# A helical minibinder against a Bacteroidota peptidyl-prolyl cis-trans isomerase

Target isomerase, possibly one domain of the full protein: MKNIHLTFLFFGLLFFASCNKDDALSPTDQLKKDIQIIEEYLADNNLVADSTASGLRYIIDVEGTGNHPNLNDNVTIHYKGYYTDGEVFDQTTGSPRTFPLNNLIEGWKEGLQLFKKDGKGVLLIPSALGYGSRPPGGIRSNAVLIFDIEVVGF

Starting binder: DDDDDDDEDALFMFAAMIIFYNKIEQFLELLKKGDLEEAKKLLEKIKKDFEEFIEQLEERLEERKEKKRKRKKKQ

The predicted pose of the binder on its target:
């Protein structure tokens, strides 16, 4: 029994070793994987999120007031960005930060327009709407990104 | 397609600057609180991430040089 299992594992490993650069997922398959990861995260944490056609998932905990921002706005936000295992990769500390919305990742461009002033919630972002396969250093490649968001103003 | 590369590079650069700025602010806050062991750990991570960032910039520079060379050959 043990020897048979080891033999099957070695065959699998050898087969993958011959396909060095072909283990990357297609964009469509990567999106499907990321959405599954998000759905598992939501289930594991007893969360319910809305979705958009892009694959973005979001939760609005505090609706806020007034209008939604648009792509031409500068948005002032508090945020905490982390992976599904809880490791934080970026966050505001102390004061909120102001950014031109149109310069941010696609998940933020779409997601922050769902918020209002003083709104709070969560964005769960597939990697294609985040930093994709070539993120800046300090961000995992092909990562689902989760952001706790507070829109202070815009 | 040169506009698409410019947009992608700008997104990458803007994102990297945000992340580094926030980490530097976290570092300064840890120093203010006297959390010197955590400040040192964060500084080591900033150093590692910045070195990786520089390598990524060098790769993007070389990709641009190669595309420009290929366009001149197509003339």
């Amino acid at each position: 029994m043990k020897n048979i299992h080891l033999t099957f594992l070695f065959f699998g490993l050898l087969f993958f070793a011959s396909c060095n650069k072909d283990d990357a997922l297609s964009p469509t398959d990567q999106l499907k994987k990321d959405i599954q990861i998000i759905e598992e995260y939501l289930a594991d944490n007893n969360l319910v999120a809305d979705s958009t056609a892009s694959g973005l998932r979001y939760i609005i905990d505090v609706e806020g007031t007034g209008n939604h921002p648009n792509l031409n706005d500068n948005v002032t936000i508090h945020y905490k960005g982390y992976y599904t295992d809880g490791e934080v990769f970026d966050q505001t500390t102390g004061s909120p930060r102001t950014f031109p919305l149109n310069n941010l990742i696609e998940g933020w461009k779409e997601g922050l327009q769902l918020f209002k002033k003083d709104g709070k919630g969560v964005l769960l972002i597939p990697s294609a709407l985040g930093y994709g396969s070539r993120p800046p250093g300090g961000i995992r490649s092909n990562a689902v990104l989760i952001f706790d968001i507070e829109v202070v103003g815009f | 397609d040169d506009d698409d590369d410019d947009d992608e590079d700008a997104l990458f650069m803007f994102a990297a600057m945000i992340i580094f700025y926030n980490k530097i602010e976290q570092f300064l806050e840890l120093l203010k609180k006297g959390d010197l062991e955590e400040a040192k750990k964060l500084l080591e991570k900033i150093k590692k991430d910045f070195e990786e960032f520089i390598e990524q910039l060098e790769e993007r520079l070389e990709e641009r040089k190669e595309k420009k060379r290929k366009r001149k050959k197509k003339q």

The target site combined strand residues (Y79, F89, D90, Q91, R97 and F99), a stretch around N103 to K109, and a loop running through Y131, R134, P135, P136, G137, G138 and I139. The binder's first helix lay across the strands and reached both of the other regions, while its second helix ran beside the loop. The binder was 75 residues long, so any residue numbered above 75 belongs to the target.

All structures and changes in binding came from computation, not from measurement. Each design was made from the best one so far, called the baseline, and compared with it.

## The second helix and the approach to R134

K70R left predicted binding essentially unchanged. Neither lysine nor arginine held a steady target contact from this position on the second helix, and the swap preserved the charge. Elsewhere, binder L11 lost its contact with target I105, at no evident cost. The starting design remained the baseline.

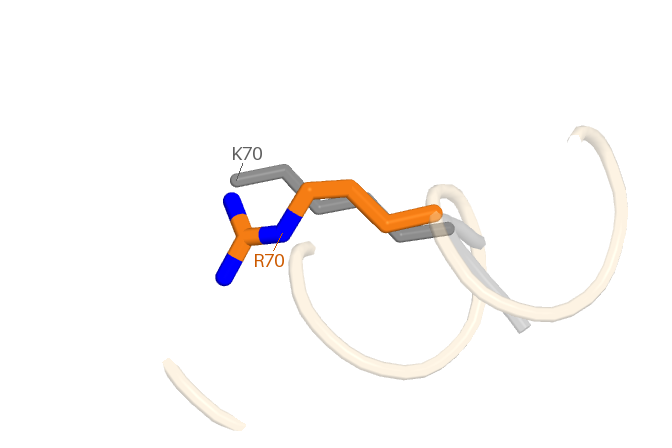
K70R, with the old binder laid onto the new pose and no target residue near enough to draw, in the scheme of gray for old side chains, orange for new and blue for target residues. In every panel, a dashed line is a polar contact in that particular model; the discussion ignores those that don't recur across predictions.

R60Q was predicted to weaken binding and was dropped. Binder R60 had sat close to target R134, so removing one of the positive charges might have been expected to relieve repulsion. Yet the glutamine design could not be placed reliably on the target. The starting contacts did not explain this, and charge proximity alone was a poor guide here.

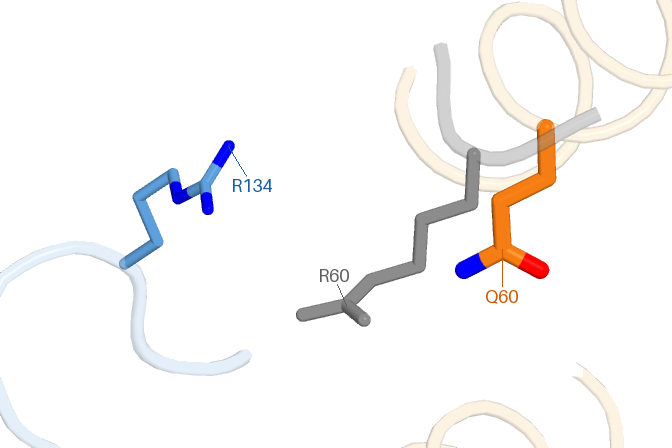
R60Q beside target R134.

## The first helix across the site

L11I/A15R/I18L/D49L underperformed in silico and was set aside. In the baseline, L11 had rested against target I105, A15 against Y131, I18 against F99 and D49 against G137. The variant had no dependable binding mode. Putting a long, charged arginine where an alanine met an aromatic ring was a plausible cause, although the swaps could not be judged separately.

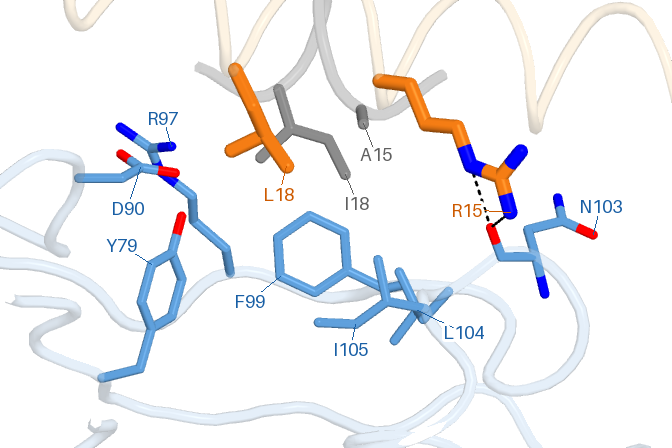
A15R and I18L among target Y79, D90, R97, F99, N103, L104 and I105.

With K23M, predicted binding was reduced, so the lysine stayed. This first-helix residue had only grazed target F89, and the methionine design's position on the target was uncertain. Methionine keeps much of lysine's length but lacks its charged tip. That tip may have mattered, though so light a contact explained little.

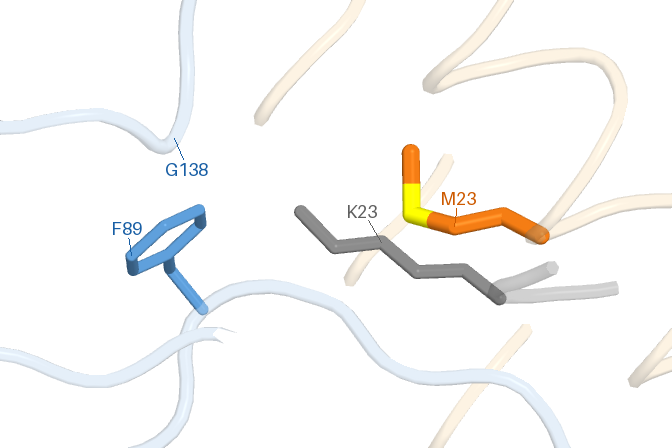
K23M near target F89 and G138.

## Position 56 and the R134 loop

Q56E strongly outperformed the starting design in silico and became the baseline. The glutamine had hydrogen-bonded to the backbone of target P135 and G137 and leaned on P136. Glutamate instead lay against R134 and formed a salt bridge with it. Nearby, binder D49 gained contact with G138, and E52 traded its packing on G137 for a hydrogen bond to the G138 backbone. Since the two side chains are almost the same size, the gain probably came from placing a negative charge within reach of R134.

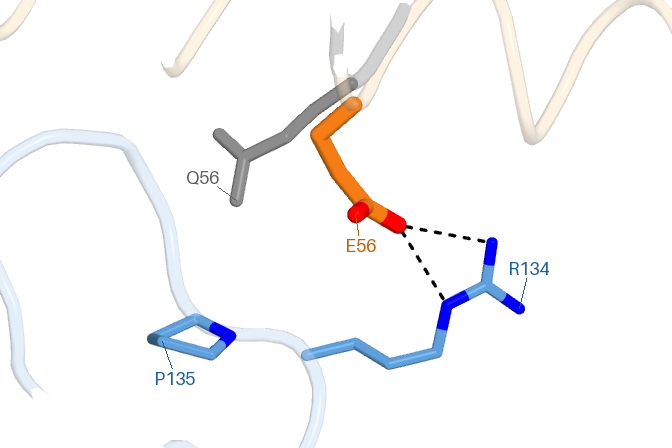
Q56E with target R134 and P135, the old binder laid onto the new pose.

F14M/E56Y was far less likely to bind, by the model, and was discarded. Binder F14 had covered target F99, N103 and L104, while E56 had paired with R134. No trustworthy pose emerged for the variant. Tyrosine cannot form a salt bridge, which made position 56 the likelier culprit, but the methionine was never tested alone.

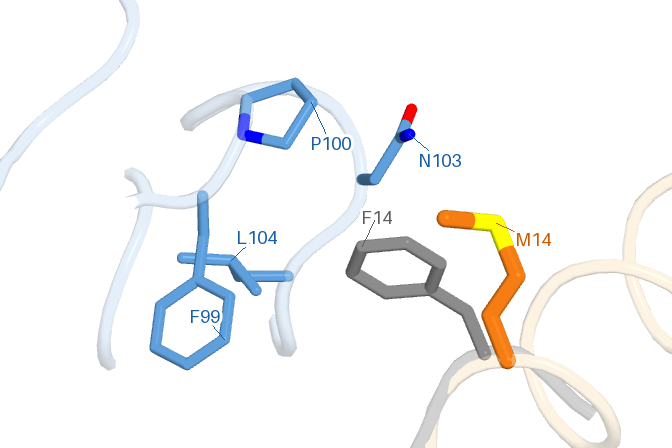
F14M by target F99, P100, N103 and L104, the variant laid onto the earlier design's pose.

## The first helix, from E106 to R97

L11Q/A16G improved predicted binding, and both swaps were carried forward. Leucine had made a nonpolar contact with target I105, whereas glutamine hydrogen-bonded to E106 and the L104 backbone. Position 16 only skimmed P136 as either residue. Binder F14 also gained contact with P100, and I19 with Y131 and P136, while E52 lost its bond to G138. The glutamine's amide appeared to suit this polar edge, but removing the methyl group at 16 could also have let the helix settle differently.

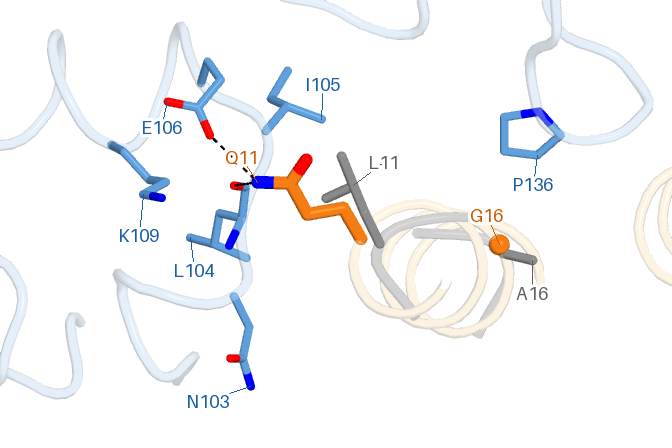
L11Q and A16G with target N103, L104, I105, E106, K109 and P136.

I19V/Y21F/Q26M/K45E was predicted to weaken binding sharply and went no further. Binder I19 had nestled among target D90, Y131, P136 and I139, and Y21 had lain against R97. Q26 and K45 had merely brushed Q91 and G138, respectively. The variant could not be docked with confidence. The shorter valine may have underfilled its niche, though the lost tyrosine hydroxyl or either peripheral swap could have contributed.

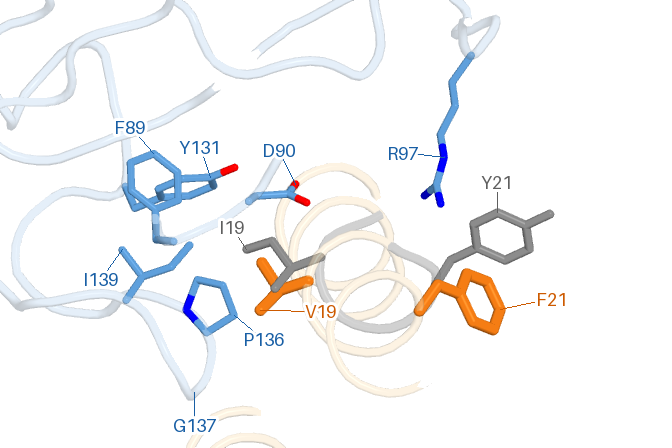
I19V and Y21F with target F89, D90, R97, Y131, P136, G137 and I139.

For F14V/E59K, predicted binding was about level, and the baseline was retained. Phenylalanine had spanned target F99, P100, N103 and L104, while valine met only N103. Position 59 stayed at the fringe of R134 despite its reversed charge. Unless the swaps offset each other, the broad aromatic contact contributed less than its size suggested.

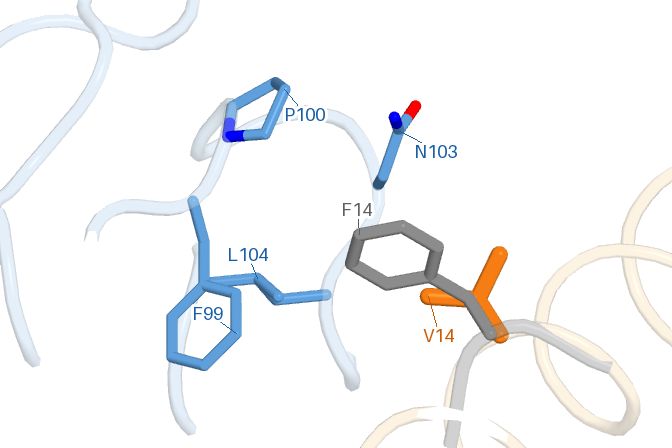
F14V facing target F99, P100, N103 and L104.

## The polar pocket and the Y131 surface

N22L/E63P underperformed badly in silico and was rejected. Binder N22 had hydrogen-bonded to target Y79, D90 and R97, and E63 had formed a salt bridge with R134. The model found no convincing arrangement for the new design. Either swap could account for that: leucine cannot satisfy those polar partners, and proline both removes the charge and tends to disrupt a helix.

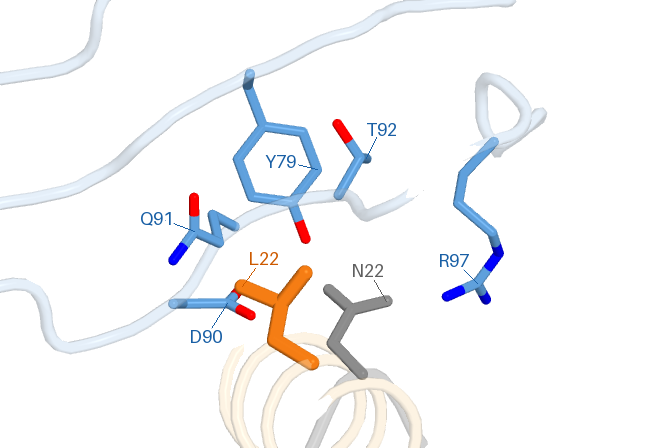
N22L amid target Y79, D90, Q91, T92 and R97, the variant laid onto the earlier design's pose.

Predicted binding was greatly reduced by Q11H/I19K/K23L/E56D, which was not kept. The swaps altered Q11's bonding to target L104 and E106, I19's niche beside Y131 and I139, a hydrogen bond that K23 now made to the F89 backbone, and E56's salt bridge with R134. The resulting pose was too uncertain to read. Lysine may have brought charge into a largely nonpolar spot, and aspartate may have been too short for R134, but no single cause was isolated.

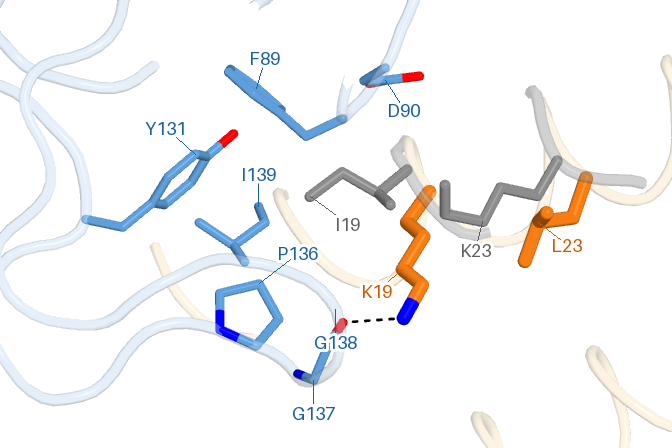
I19K and K23L with target F89, D90, Y131, P136, G137, G138 and I139.

A15F/E63Y was much less likely to bind, by the model, so the baseline stood. Binder A15 had sat against target Y131, and E63 had paired with R134. No reliable complex was obtained. As with the earlier arginine at 15, a large side chain may have lacked room, although the loss of the acid at 63 confounded that reading.

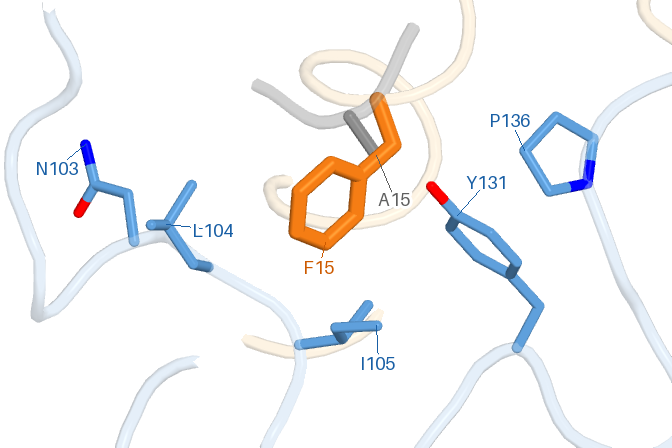
A15F near target N103, L104, I105, Y131 and P136.

## The proline–glycine stretch and the F99 face

E52L made no appreciable difference to predicted binding and was not adopted. On the second helix, glutamate had only grazed target G137 and G138, and leucine grazed just G137. Binder Q26 picked up a contact with T93 elsewhere. Glycines offer little surface for a leucine to cover, which may explain the indifference.

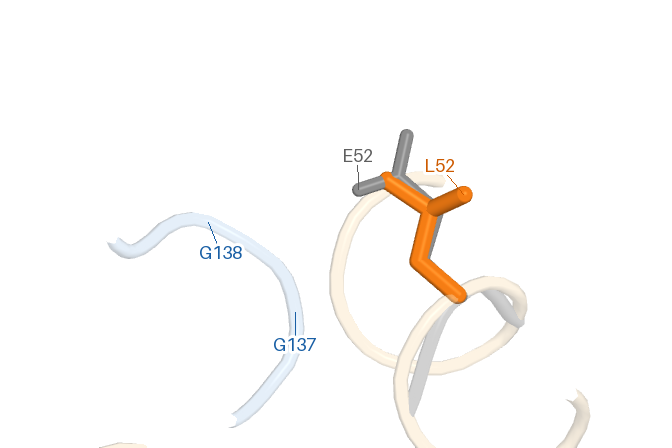
E52L beside target G137 and G138.

I18Q/N22I was predicted to weaken binding severely and was abandoned. Binder I18 had pressed against target F99, and N22 had bonded to Y79, D90 and R97. The variant's placement was unresolved. Together the swaps inverted the local chemistry, presenting an amide to an aromatic ring and a hydrocarbon to a polar pocket. Both nonpolar replacements for N22 had thus accompanied large predicted losses, though each came with another swap.

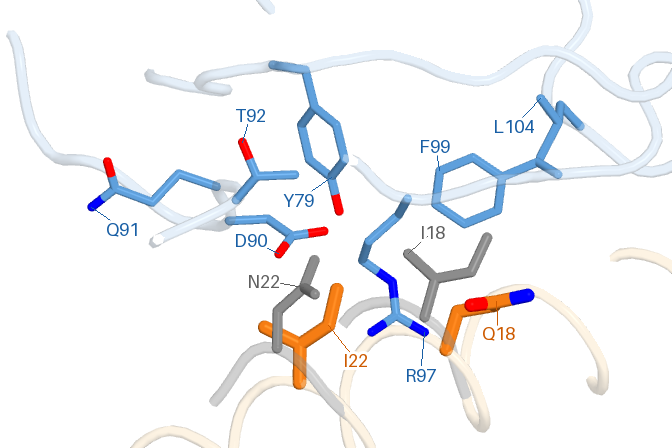
N22I and I18Q with target Y79, D90, Q91, T92, R97, F99 and L104.

F12K/Y21F/F53K/E56D underperformed the baseline by a wide margin in silico and was also dropped. Binder F12 had covered target P135 and P136, F53 had met P136, Y21 had met R97, and E56 had engaged R134. The new design had no well-defined pose. Aromatic rings stack well on prolines, and lysines probably replaced them poorly. Y21F and E56D each recurred here in a design with a large predicted loss, but neither was tested alone.

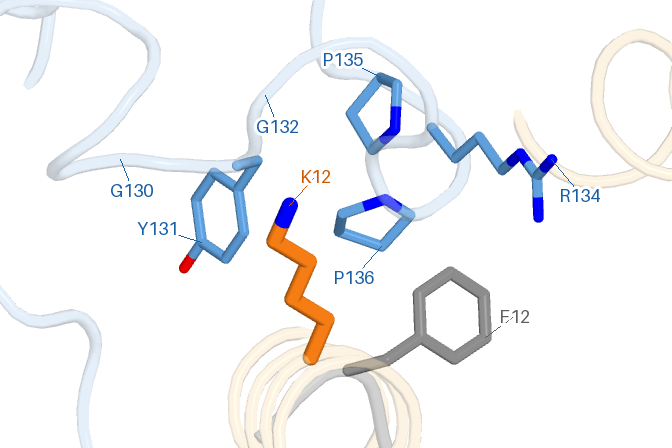
F12K with target G130, Y131, G132, R134, P135 and P136.

## The rim of the interface

With A10L, predicted binding was effectively unchanged, and the alanine was kept. Although next to Q11 on the first helix, position 10 made no lasting target contact as either residue. The added hydrophobic surface apparently had nothing to meet.

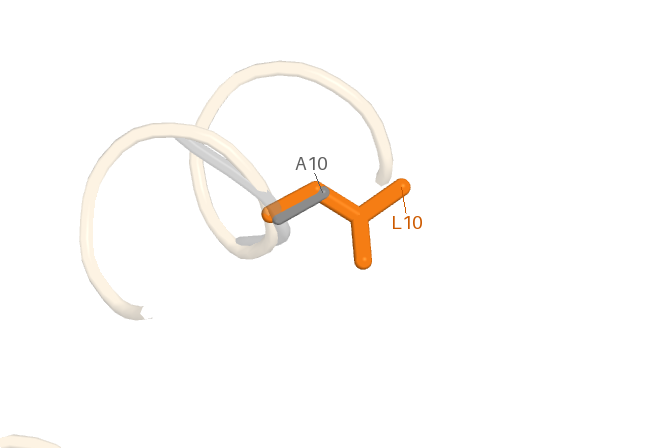
A10L, with no target residue close enough to be drawn.

K40E was about as likely to bind as the baseline, by the model, and was not taken forward. This second-helix position stayed clear of the target with either charge. Binder F14 lost its contact with target F99 without evident penalty, consistent with that contact being dispensable.

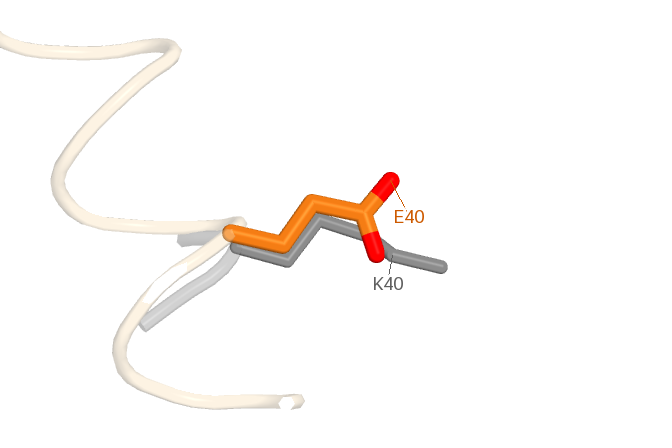
K40E, with no target residue within drawing range.

D7R/F14V/E29M/E59K outperformed the baseline in silico and replaced it. Aspartate at 7 had made no steady contact, whereas arginine lightly touched target E106 and K109. Position 29 stayed off the target, V14 again met only N103, and position 59 still just skirted R134. Because F14V/E59K had been neutral on the same baseline, the gain presumably required D7R, E29M or both. Replacing an acid with a base near E106 was a plausible reason, but the contact was faint and K109 is itself positive.

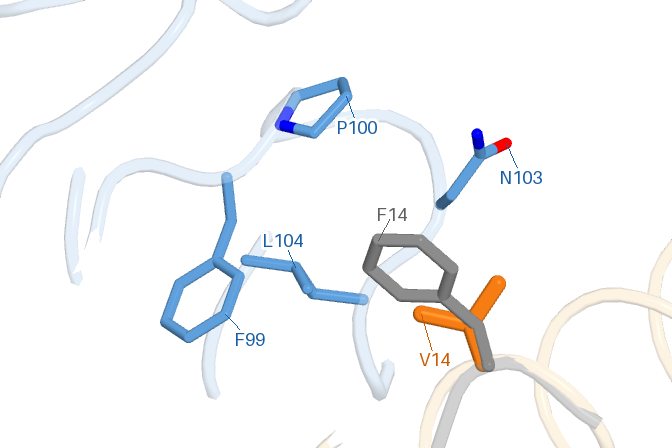
F14V in this design, with target F99, P100, N103 and L104.

## The assembled interface

The best design overall carried D7R/L11Q/F14V/A16G/E29M/Q56E/E59K. Its predicted binding was greatly improved over the start, and its interface was modelled with confidence.

Final binder: DDDDDDREDAQFMVAGMIIFYNKIEQFLMLLKKGDLEEAKKLLEKIKKDFEEFIEELEKRLEERKEKKRKRKKKQ

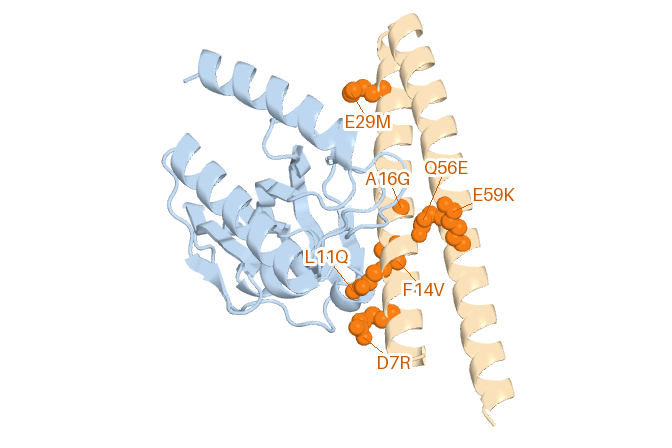
The final complex, with the target pale blue, the binder pale orange and side chains that differ from the start as orange spheres.

## What the target wanted from a binder

The predictions favored acidic side chains facing target R134. Glutamate at binder position 56 had the clearest support, from a single swap, and E63 also formed a salt bridge there. R60 was worth keeping despite its charge, and in the final model it hydrogen-bonded to the R134 backbone.

On the first helix, they favored hydrogen-bonding groups at the polar sites: Q11 for target E106 and the L104 backbone, N22 for Y79, D90, R97 and the Q91 backbone, and K23 for the F89 backbone. Packing came from a small A15 against Y131, I18 against F99, I19 against D90, Y131 and I139, and Y21 against R97. The aromatic F12 and F53 covered the loop's prolines, with D49 alongside its glycines. Position 14 tolerated valine, and the single swaps at 10, 40, 52 and 70 made little difference.

The predictions argued against R60Q and K23M individually. More tentatively, since these swaps came only in combinations, they disfavored bulk at 15, nonpolar residues at 22, lysine at 12, 19 or 53, and replacing the glutamate at 56 or 63.